Design review of a minibinder against a Sporosarcina HTH cro/C1-type domain-containing protein

The starting design is a helical minibinder of 89 residues. It lays its second and third helices against a mostly helical surface of the target, an HTH cro/C1-type domain-containing protein from an unclassified Sporosarcina.

Starting design: SKELKKLMKDAKEAKARLEKLKKLGLVSDGWLAFAEEQYQRFSDAVEKVSKMKLTKEQEEKVLKELIKLAEVVFAVLNILEKRAEKKKQ

Target, possibly one domain of the full protein: MDIGKFLRQCRKDHGMKQEELAFALNINQSDVSKIERGEKYPALDIFRNWTVQTQAIDLGIAFLYGTEILNTLPDIINTMSTMVAGIIHLF

Predicted structure:
Amino acid sequence: MDIGKFLRQCRKDHGMKQEELAFALNINQSDVSKIERGEKYPALDIFRNWTVQTQAIDLGIAFLYGTEILNTLPDIINTMSTMVAGIIHLF
Amino acid sequence: SKELKKLMKDAKEAKARLEKLKKLGLVSDGWLAFAEEQYQRFSDAVEKVSKMKLTKEQEEKVLKELIKLAEVVFAVLNILEKRAEKKKQ
């Protein structure tokens, strides 16, 4: 689940319309739409406020932590590639 | 290794808890899909590592990252189970 889809799930699960969330975040509804579609990346303060407004801070923290791990794991596996080259090509 | 065997057991536990959440019907499909994605990434990584021949040093580094994936899966499960419990009240 990318960041835009995650944030859309937060809004939809909380029952907010895009225009209601945009007002709460003090941004344009078009920005909310673009962020949800992955056409624009939210600043960290926008991400935080989004999860606050949708009562999903806990899931937001889990999402960010999981994303950090995914960025590091391929590097670790790739570093070991000389011993398990046949398995590494599957990543 | 003892750590890898524990992680394999954790993957089985996570799957069982996720299936129980699905049967309860108290958590949205979108959050269940998010949890399923985290479980699949953890389970797939554990399986791939279990088939590797690694030095002790290499295994220790990979296991630290697998433990972090497990932490995400169980954090998500704990959150969703708590939300499901509140809806029963």

All structures here are predicted, and every verdict on binding is computed from them rather than measured.

At one end of the interface, binder Trp31 and Phe34 rest against target Phe6 and Leu59, while binder Arg83 forms salt bridges with target Asp13 and Asp58. In the middle, binder Arg41 meets target Leu70, and helix 3 runs past target Tyr65, Ile69 and Leu73. At the other end, binder Leu54, Gln58 and Val62 gather around target Met80. Below, target residues are always labelled as such; all others are the binder's.

1. According to the structural model, Arg41→His increases binding to the target. Both side chains lie against target Leu70 from helix 2, so the contacts do not explain the gain, though a compact, mostly neutral ring may suit this spot better than a long, charged chain. This variant becomes the working design.

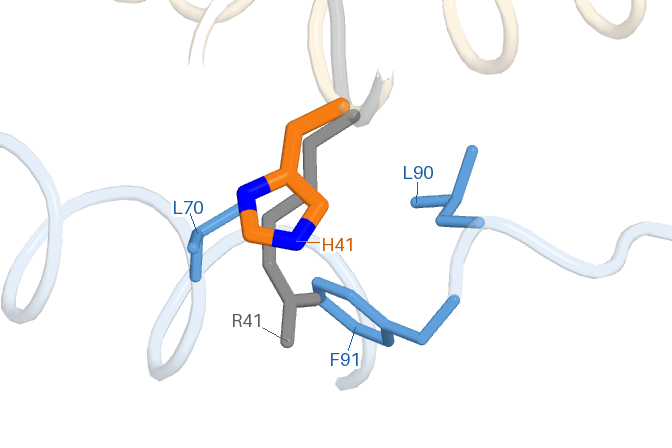
Arg41→His with target Leu70, Leu90 and Phe91; in close-ups the old side chain is gray, the new one orange and target residues blue. Throughout, dashed lines are the polar contacts of just the one model drawn; the description keeps to bonds found in a majority of the models.

2. If I had to sum up the prediction for Leu69→Ile in a word, it would be worse. In the working design, this helix 3 leucine reaches target Ile69, Leu70 and Leu73, whereas isoleucine keeps only target Ile69. Branching closer to the backbone probably fits this hydrophobic patch less well. Leu69 stays.

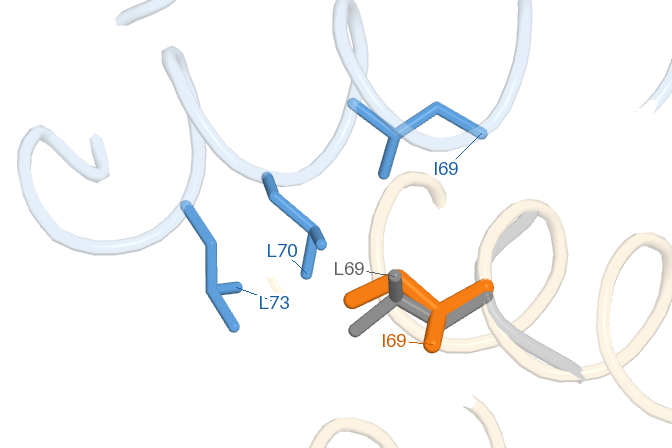
Leu69→Ile, with the old binder laid onto the new pose, beside target Ile69, Leu70 and Leu73.

3. Applied to the working design, Trp31→His is predicted to disfavor binding strongly. The helix 2 tryptophan covers target Phe6, Gln9, Cys10 and Leu59 and hydrogen-bonds to target Asp13. With histidine, the binder cannot be placed reliably, suggesting that the smaller ring cannot replace the indole's broad nonpolar face. Trp31 is retained.

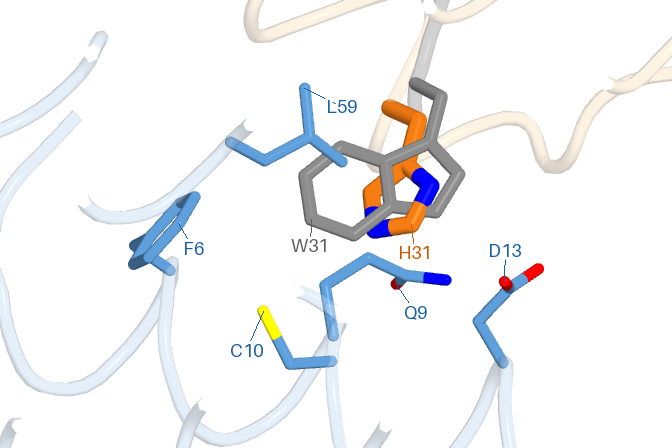
Trp31→His with target Phe6, Gln9, Cys10, Asp13 and Leu59.

4. It seems that Lys48→Leu, placed in the working design, is of little consequence for predicted binding. The helix 2 lysine has no consistent partner, while leucine reaches target Gly86 and Ile87. An added hydrophobic contact at the margin need not bring a benefit, and the change is not kept.

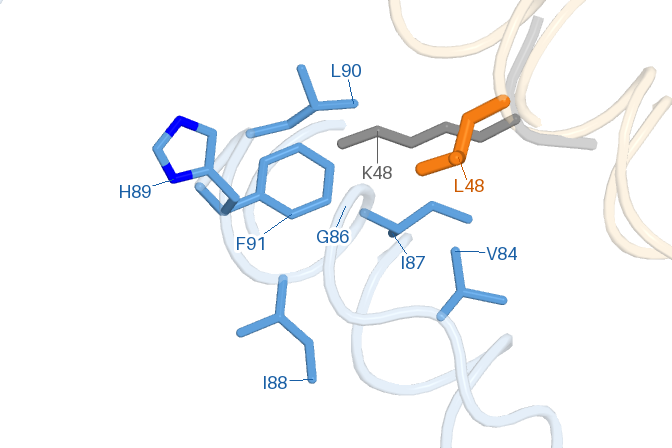
Lys48→Leu with target Val84, Gly86, Ile87 and their neighbours.

5. According to the model, Val72→Met, Val76→Phe and Arg83→Ile together decrease binding sharply. Beforehand, Val72 sits against target Tyr65 and Gly66, Val76 grazes target Leu59 and Ala62, and Arg83 pairs with target Asp13 and Asp58. Afterwards no dependable complex emerges. Crowding along helix 3 and lost charge pairing are both plausible causes, which this trial cannot separate. The set is dropped.

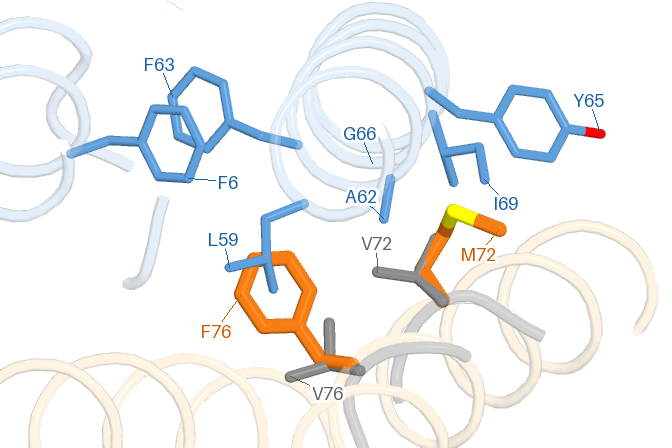
Val72→Met and Val76→Phe with target residues including Leu59, Ala62, Tyr65 and Gly66.

6. In a word, the prediction for Ala45→Tyr is better. Alanine only brushes target Leu73 from helix 2, but tyrosine settles against target Leu73 and Ile77, and Lys61 gains contact with target Ile76. The ring probably fills space left open over a hydrophobic surface. Tyr45 joins the working design.

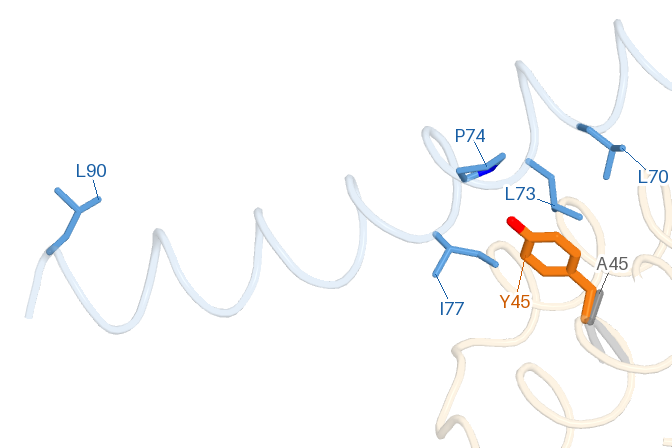
Ala45→Tyr with target Leu70, Leu73, Pro74, Ile77 and Leu90.

7. Applied to the working design, Lys48→Pro disfavors modelled binding. The lysine's faint contact with target Ile77 disappears, Met52 leaves that same residue, and Lys61 leaves target Ile76, although Leu54 gains target Met80. Proline lacks the backbone hydrogen-bond donor a helix uses and may distort the end of helix 2. Lys48 stays.

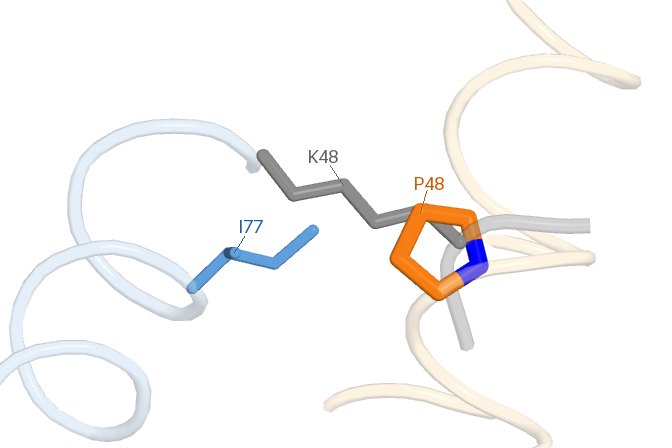
Lys48→Pro with target Ile77.

8. It seems that Tyr45→Ile is unfavorable to predicted binding. Isoleucine holds on to target Leu73 but loses target Ile77. Taken with the alanine result, this suggests that the position needs reach as well as hydrophobic character. The tyrosine remains.

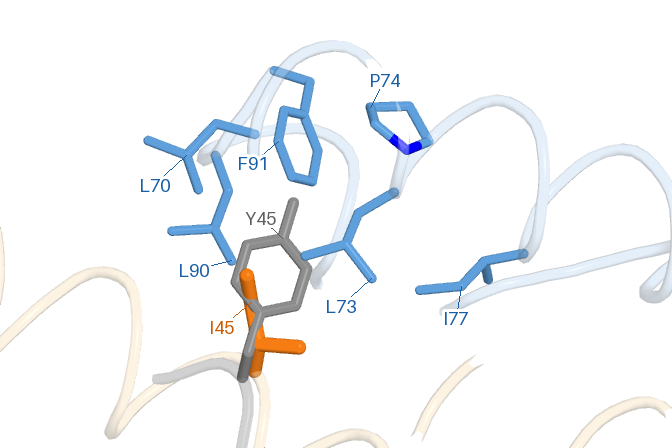
Tyr45→Ile with target residues including Leu70, Leu73 and Ile77.

9. According to the structural model, His41→Leu greatly decreases binding. Leucine still meets target Leu70; elsewhere, Lys61 loses target Ile76 and Glu71 gains a hydrogen bond to target Tyr65. These shifts hardly account for so large a drop, but a nonpolar partner evidently does not guarantee that a greasier residue will help. His41 is kept.

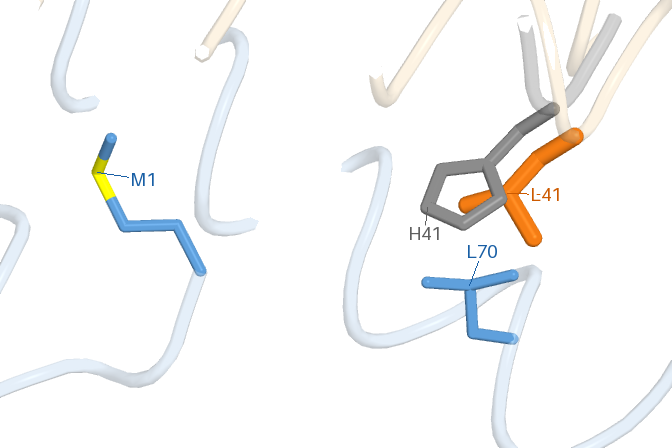
His41→Leu with target Met1 and Leu70.

10. Summed up in a word, the computed outcome of Leu69→Met is worse. Methionine keeps target Ile69 but gives up target Leu70, and Lys61 parts from target Ile76. Isoleucine also loses target Leu70, which points to that contact as part of the leucine's value. The change is discarded.

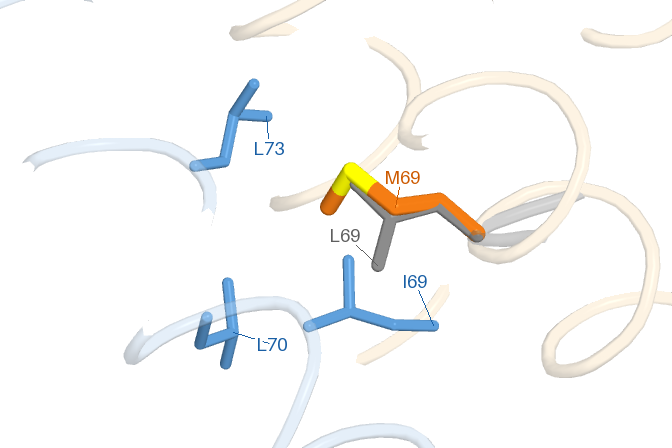
Leu69→Met with target Ile69, Leu70 and Leu73.

11. Applied together, Gly30→Ser, His41→Met and Arg83→Tyr are predicted to disfavor binding heavily. In the working design, Gly30 skims target Gln9, His41 meets target Leu70, and Arg83 bridges target Asp13 and Asp58. The variant's placement is too uncertain to read contacts from. Removing the positive charge may contribute, but no single change can be blamed, and none is kept.

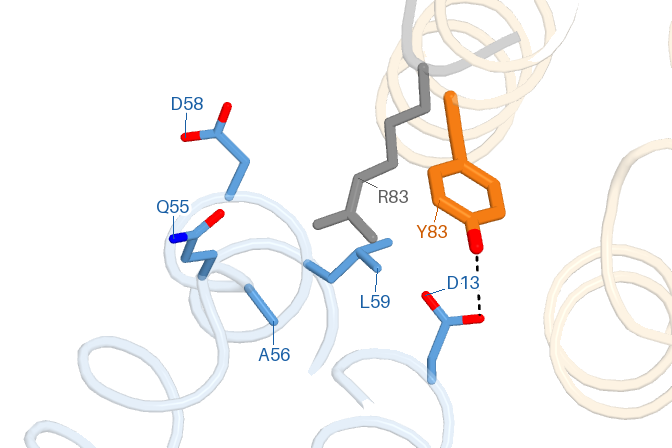
Arg83→Tyr with target Asp13, Gln55, Ala56, Asp58 and Leu59.

12. It seems that Val62→Pro, Lys68→Ile and Glu71→Gln, placed in the working design, are very unfavorable to modelled binding. Each position keeps its partners: target Met80 for 62, target Tyr65 and Ile69 for 68, and a light touch on target Tyr65 for 71. However, Met52, Gln58 and Leu69 lose target Ile77, Met80 and Leu70, respectively. A proline within helix 3 could cause such scattered losses, though it is not tested alone. The set is rejected.

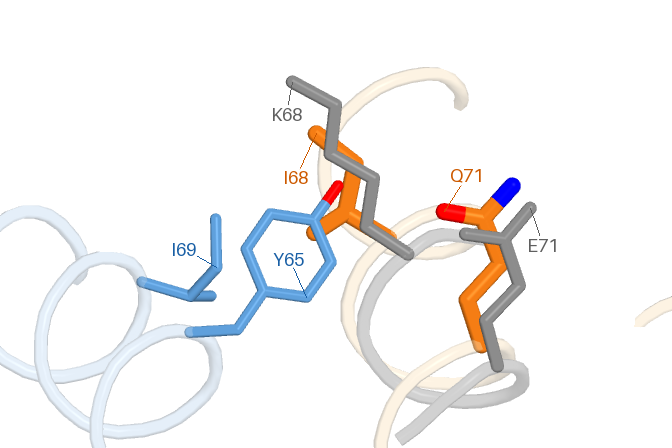
Lys68→Ile and Glu71→Gln with target Tyr65 and Ile69.

13. According to the model, Lys48→Gln, Lys53→Pro and Lys61→Ile together increase binding. Position 48 still grazes target Ile77, and position 53 newly brushes target Val84 from a loop, where proline is often easier to accommodate. On helix 3, position 61 trades target Ile76 for target Met80. Better nonpolar packing or a stiffer loop could be responsible, but the credit belongs to the set. All three enter the working design.

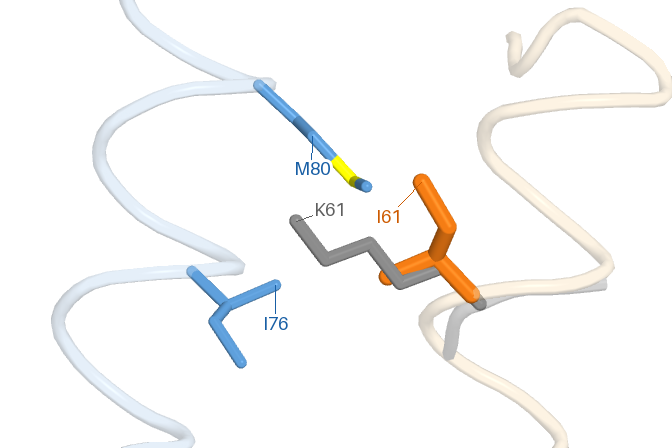
Lys61→Ile with target Ile76 and Met80.

14. If I had to sum up the prediction for Glu65→Ile, it would be much worse. Either residue contacts target Leu73 from helix 3, and Tyr45 even gains target Pro74, so the contacts leave the loss unexplained. Glu65 stays.

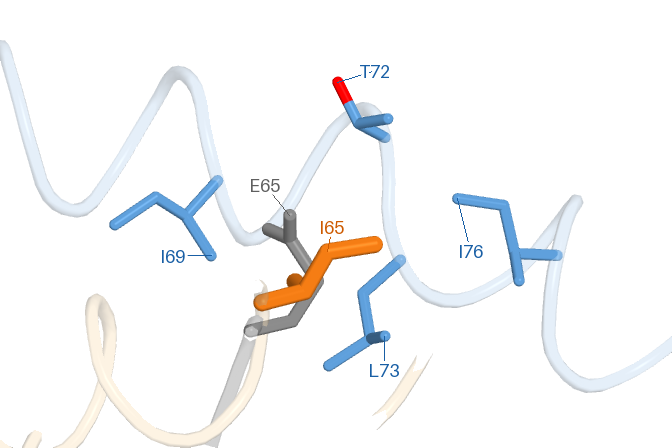
Glu65→Ile with target Ile69, Thr72, Leu73 and Ile76.

15. Applied to the working design, Lys22→Ile is predicted to be roughly neutral for binding. The position is on helix 1, and neither side chain engages the target, which probably explains the indifference. The change is not carried forward.

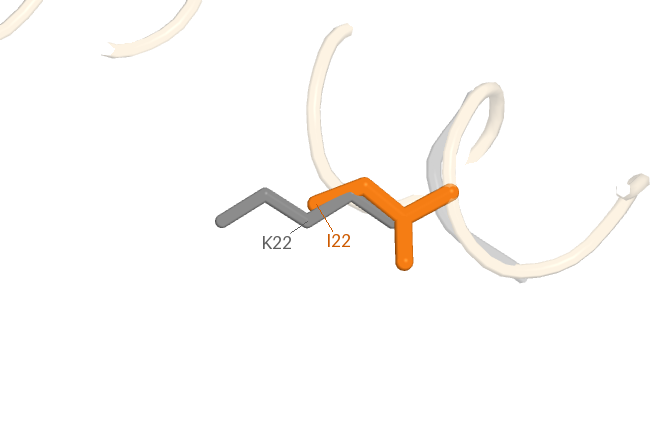
Lys22→Ile, with no target residue near enough to be drawn.

16. It seems that Tyr45→Arg, Leu66→Gly and Arg83→Asn are together highly unfavorable to computed binding. Tyr45 spans target Leu70, Leu73 and Ile77, whereas arginine keeps only target Leu73. Gly66 loses the leucine's slight contact with that residue, and Asn83 forfeits the salt bridges and a hydrogen bond to the backbone of target Gln55. Other contacts along helix 3 rearrange, with Val62 leaving target Met80. The damage may have several sources, and the set is dropped.

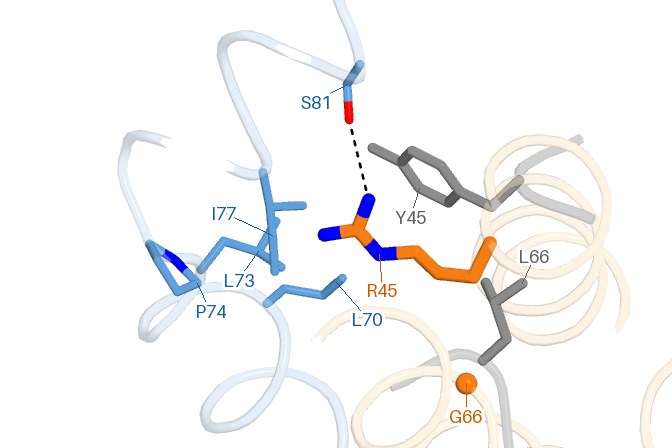
Tyr45→Arg and Leu66→Gly with target Leu70, Leu73, Pro74, Ile77 and Ser81.

17. According to the structural model, Glu65→Ile, Ile79→Ser and Arg83→Lys decrease binding. Ile65 keeps target Leu73 and adds target Ile76. Ser79 stays against target Leu59 and replaces packing with a hydrogen bond at target Asp58, while Lys83 retains only the salt bridge to target Asp13. Nearby, Val72 and Val76 gain contacts as Phe34 and Lys68 lose some. The setback is milder than with Glu65→Ile alone, so that change's cost appears to depend on its company. None is adopted.

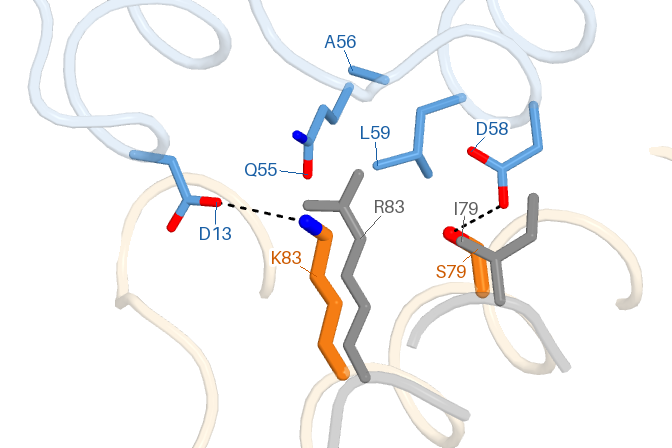
Arg83→Lys and Ile79→Ser with target Asp13, Gln55, Ala56, Asp58 and Leu59.

18. In a word, the prediction for Leu69→Phe is neutral. Phenylalanine preserves the contacts with target Ile69 and Leu70 and adds target Gly66, while Tyr45 shifts from target Leu70 to target Pro74. Keeping target Leu70 within reach of position 69 may be why it is tolerated where isoleucine and methionine are not. Leu69 remains.

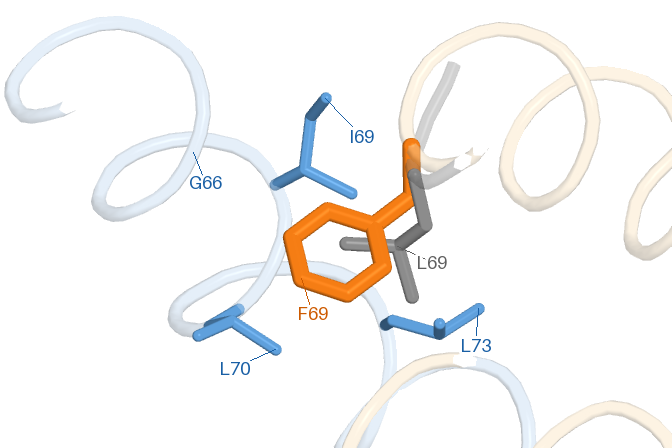
Leu69→Phe with target Gly66, Ile69, Leu70 and Leu73.

19. Applied to the working design, Gly30→Asn, Met52→Phe and Val62→Ile strongly disfavor predicted binding. Asn30 turns a glancing contact with target Gln9 into a hydrogen bond, loop position 52 moves from target Ile77 to target Val84, and Ile62 adds target Ile77 while keeping target Met80. Yet Phe34 loses target Leu59 and Tyr45 loses target Leu70. The larger residues may gain local contacts at the expense of the overall fit. They are not kept.

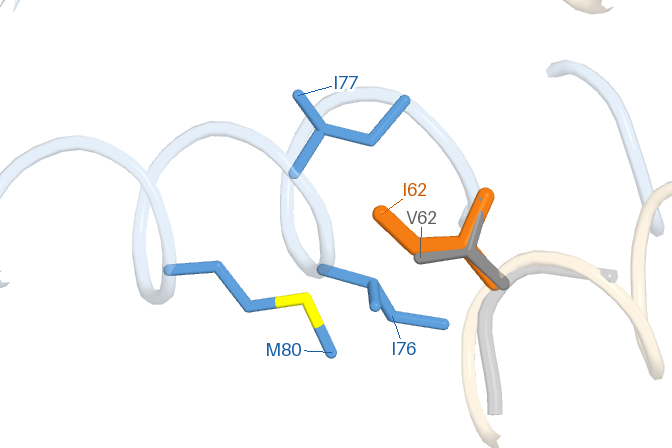
Val62→Ile with target Ile76, Ile77 and Met80.

The best design overall comes from trial 13 and carries Arg41→His, Ala45→Tyr, Lys48→Gln, Lys53→Pro and Lys61→Ile. It is predicted to bind far better than the start, with a confidently modelled interface.

Final design: SKELKKLMKDAKEAKARLEKLKKLGLVSDGWLAFAEEQYQHFSDYVEQVSKMPLTKEQEEIVLKELIKLAEVVFAVLNILEKRAEKKKQ

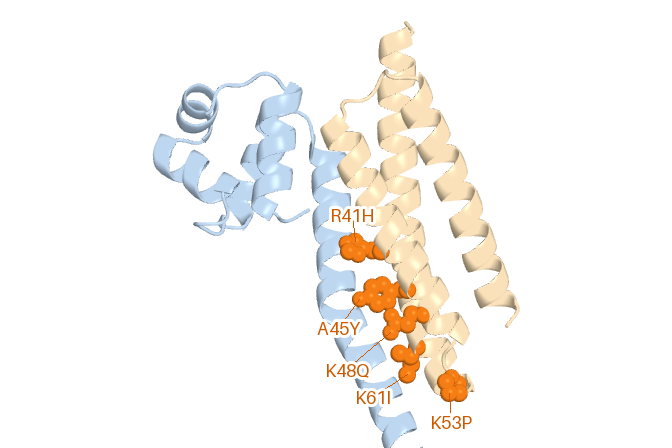
The whole final complex, with the target pale blue, the binder pale orange and side chains that differ from the start as orange spheres.

The predictions favor a binder that covers the target's long hydrophobic surface and meets the acidic residues at one end. There, Trp31 and Phe34 supply aromatic faces for target Phe6 and Leu59, with Ile79 and Leu80 also against target Leu59. Arginine at 83 pairs with target Asp13 and Asp58 and looks worth keeping, although it is only ever replaced alongside other changes.

In the middle, the models prefer histidine at 41 against target Leu70, a long aromatic such as tyrosine at 45 reaching target Leu73 and Ile77, and leucine or phenylalanine at 69 spanning target Ile69 and Leu70. Lys68 and Val72 cover target Tyr65. At the other end, Leu54, Gln58, Ile61 and Val62 surround target Met80, with Gln48, Pro53 and Ile61 favored as a group.

The predictions argue against shrinking the aromatics at 31 and 45, putting proline within the contacting helices, and using leucine at 41 or isoleucine at 65. Added bulk or hydrophobicity is not enough by itself, so any new contact should be weighed against those it displaces.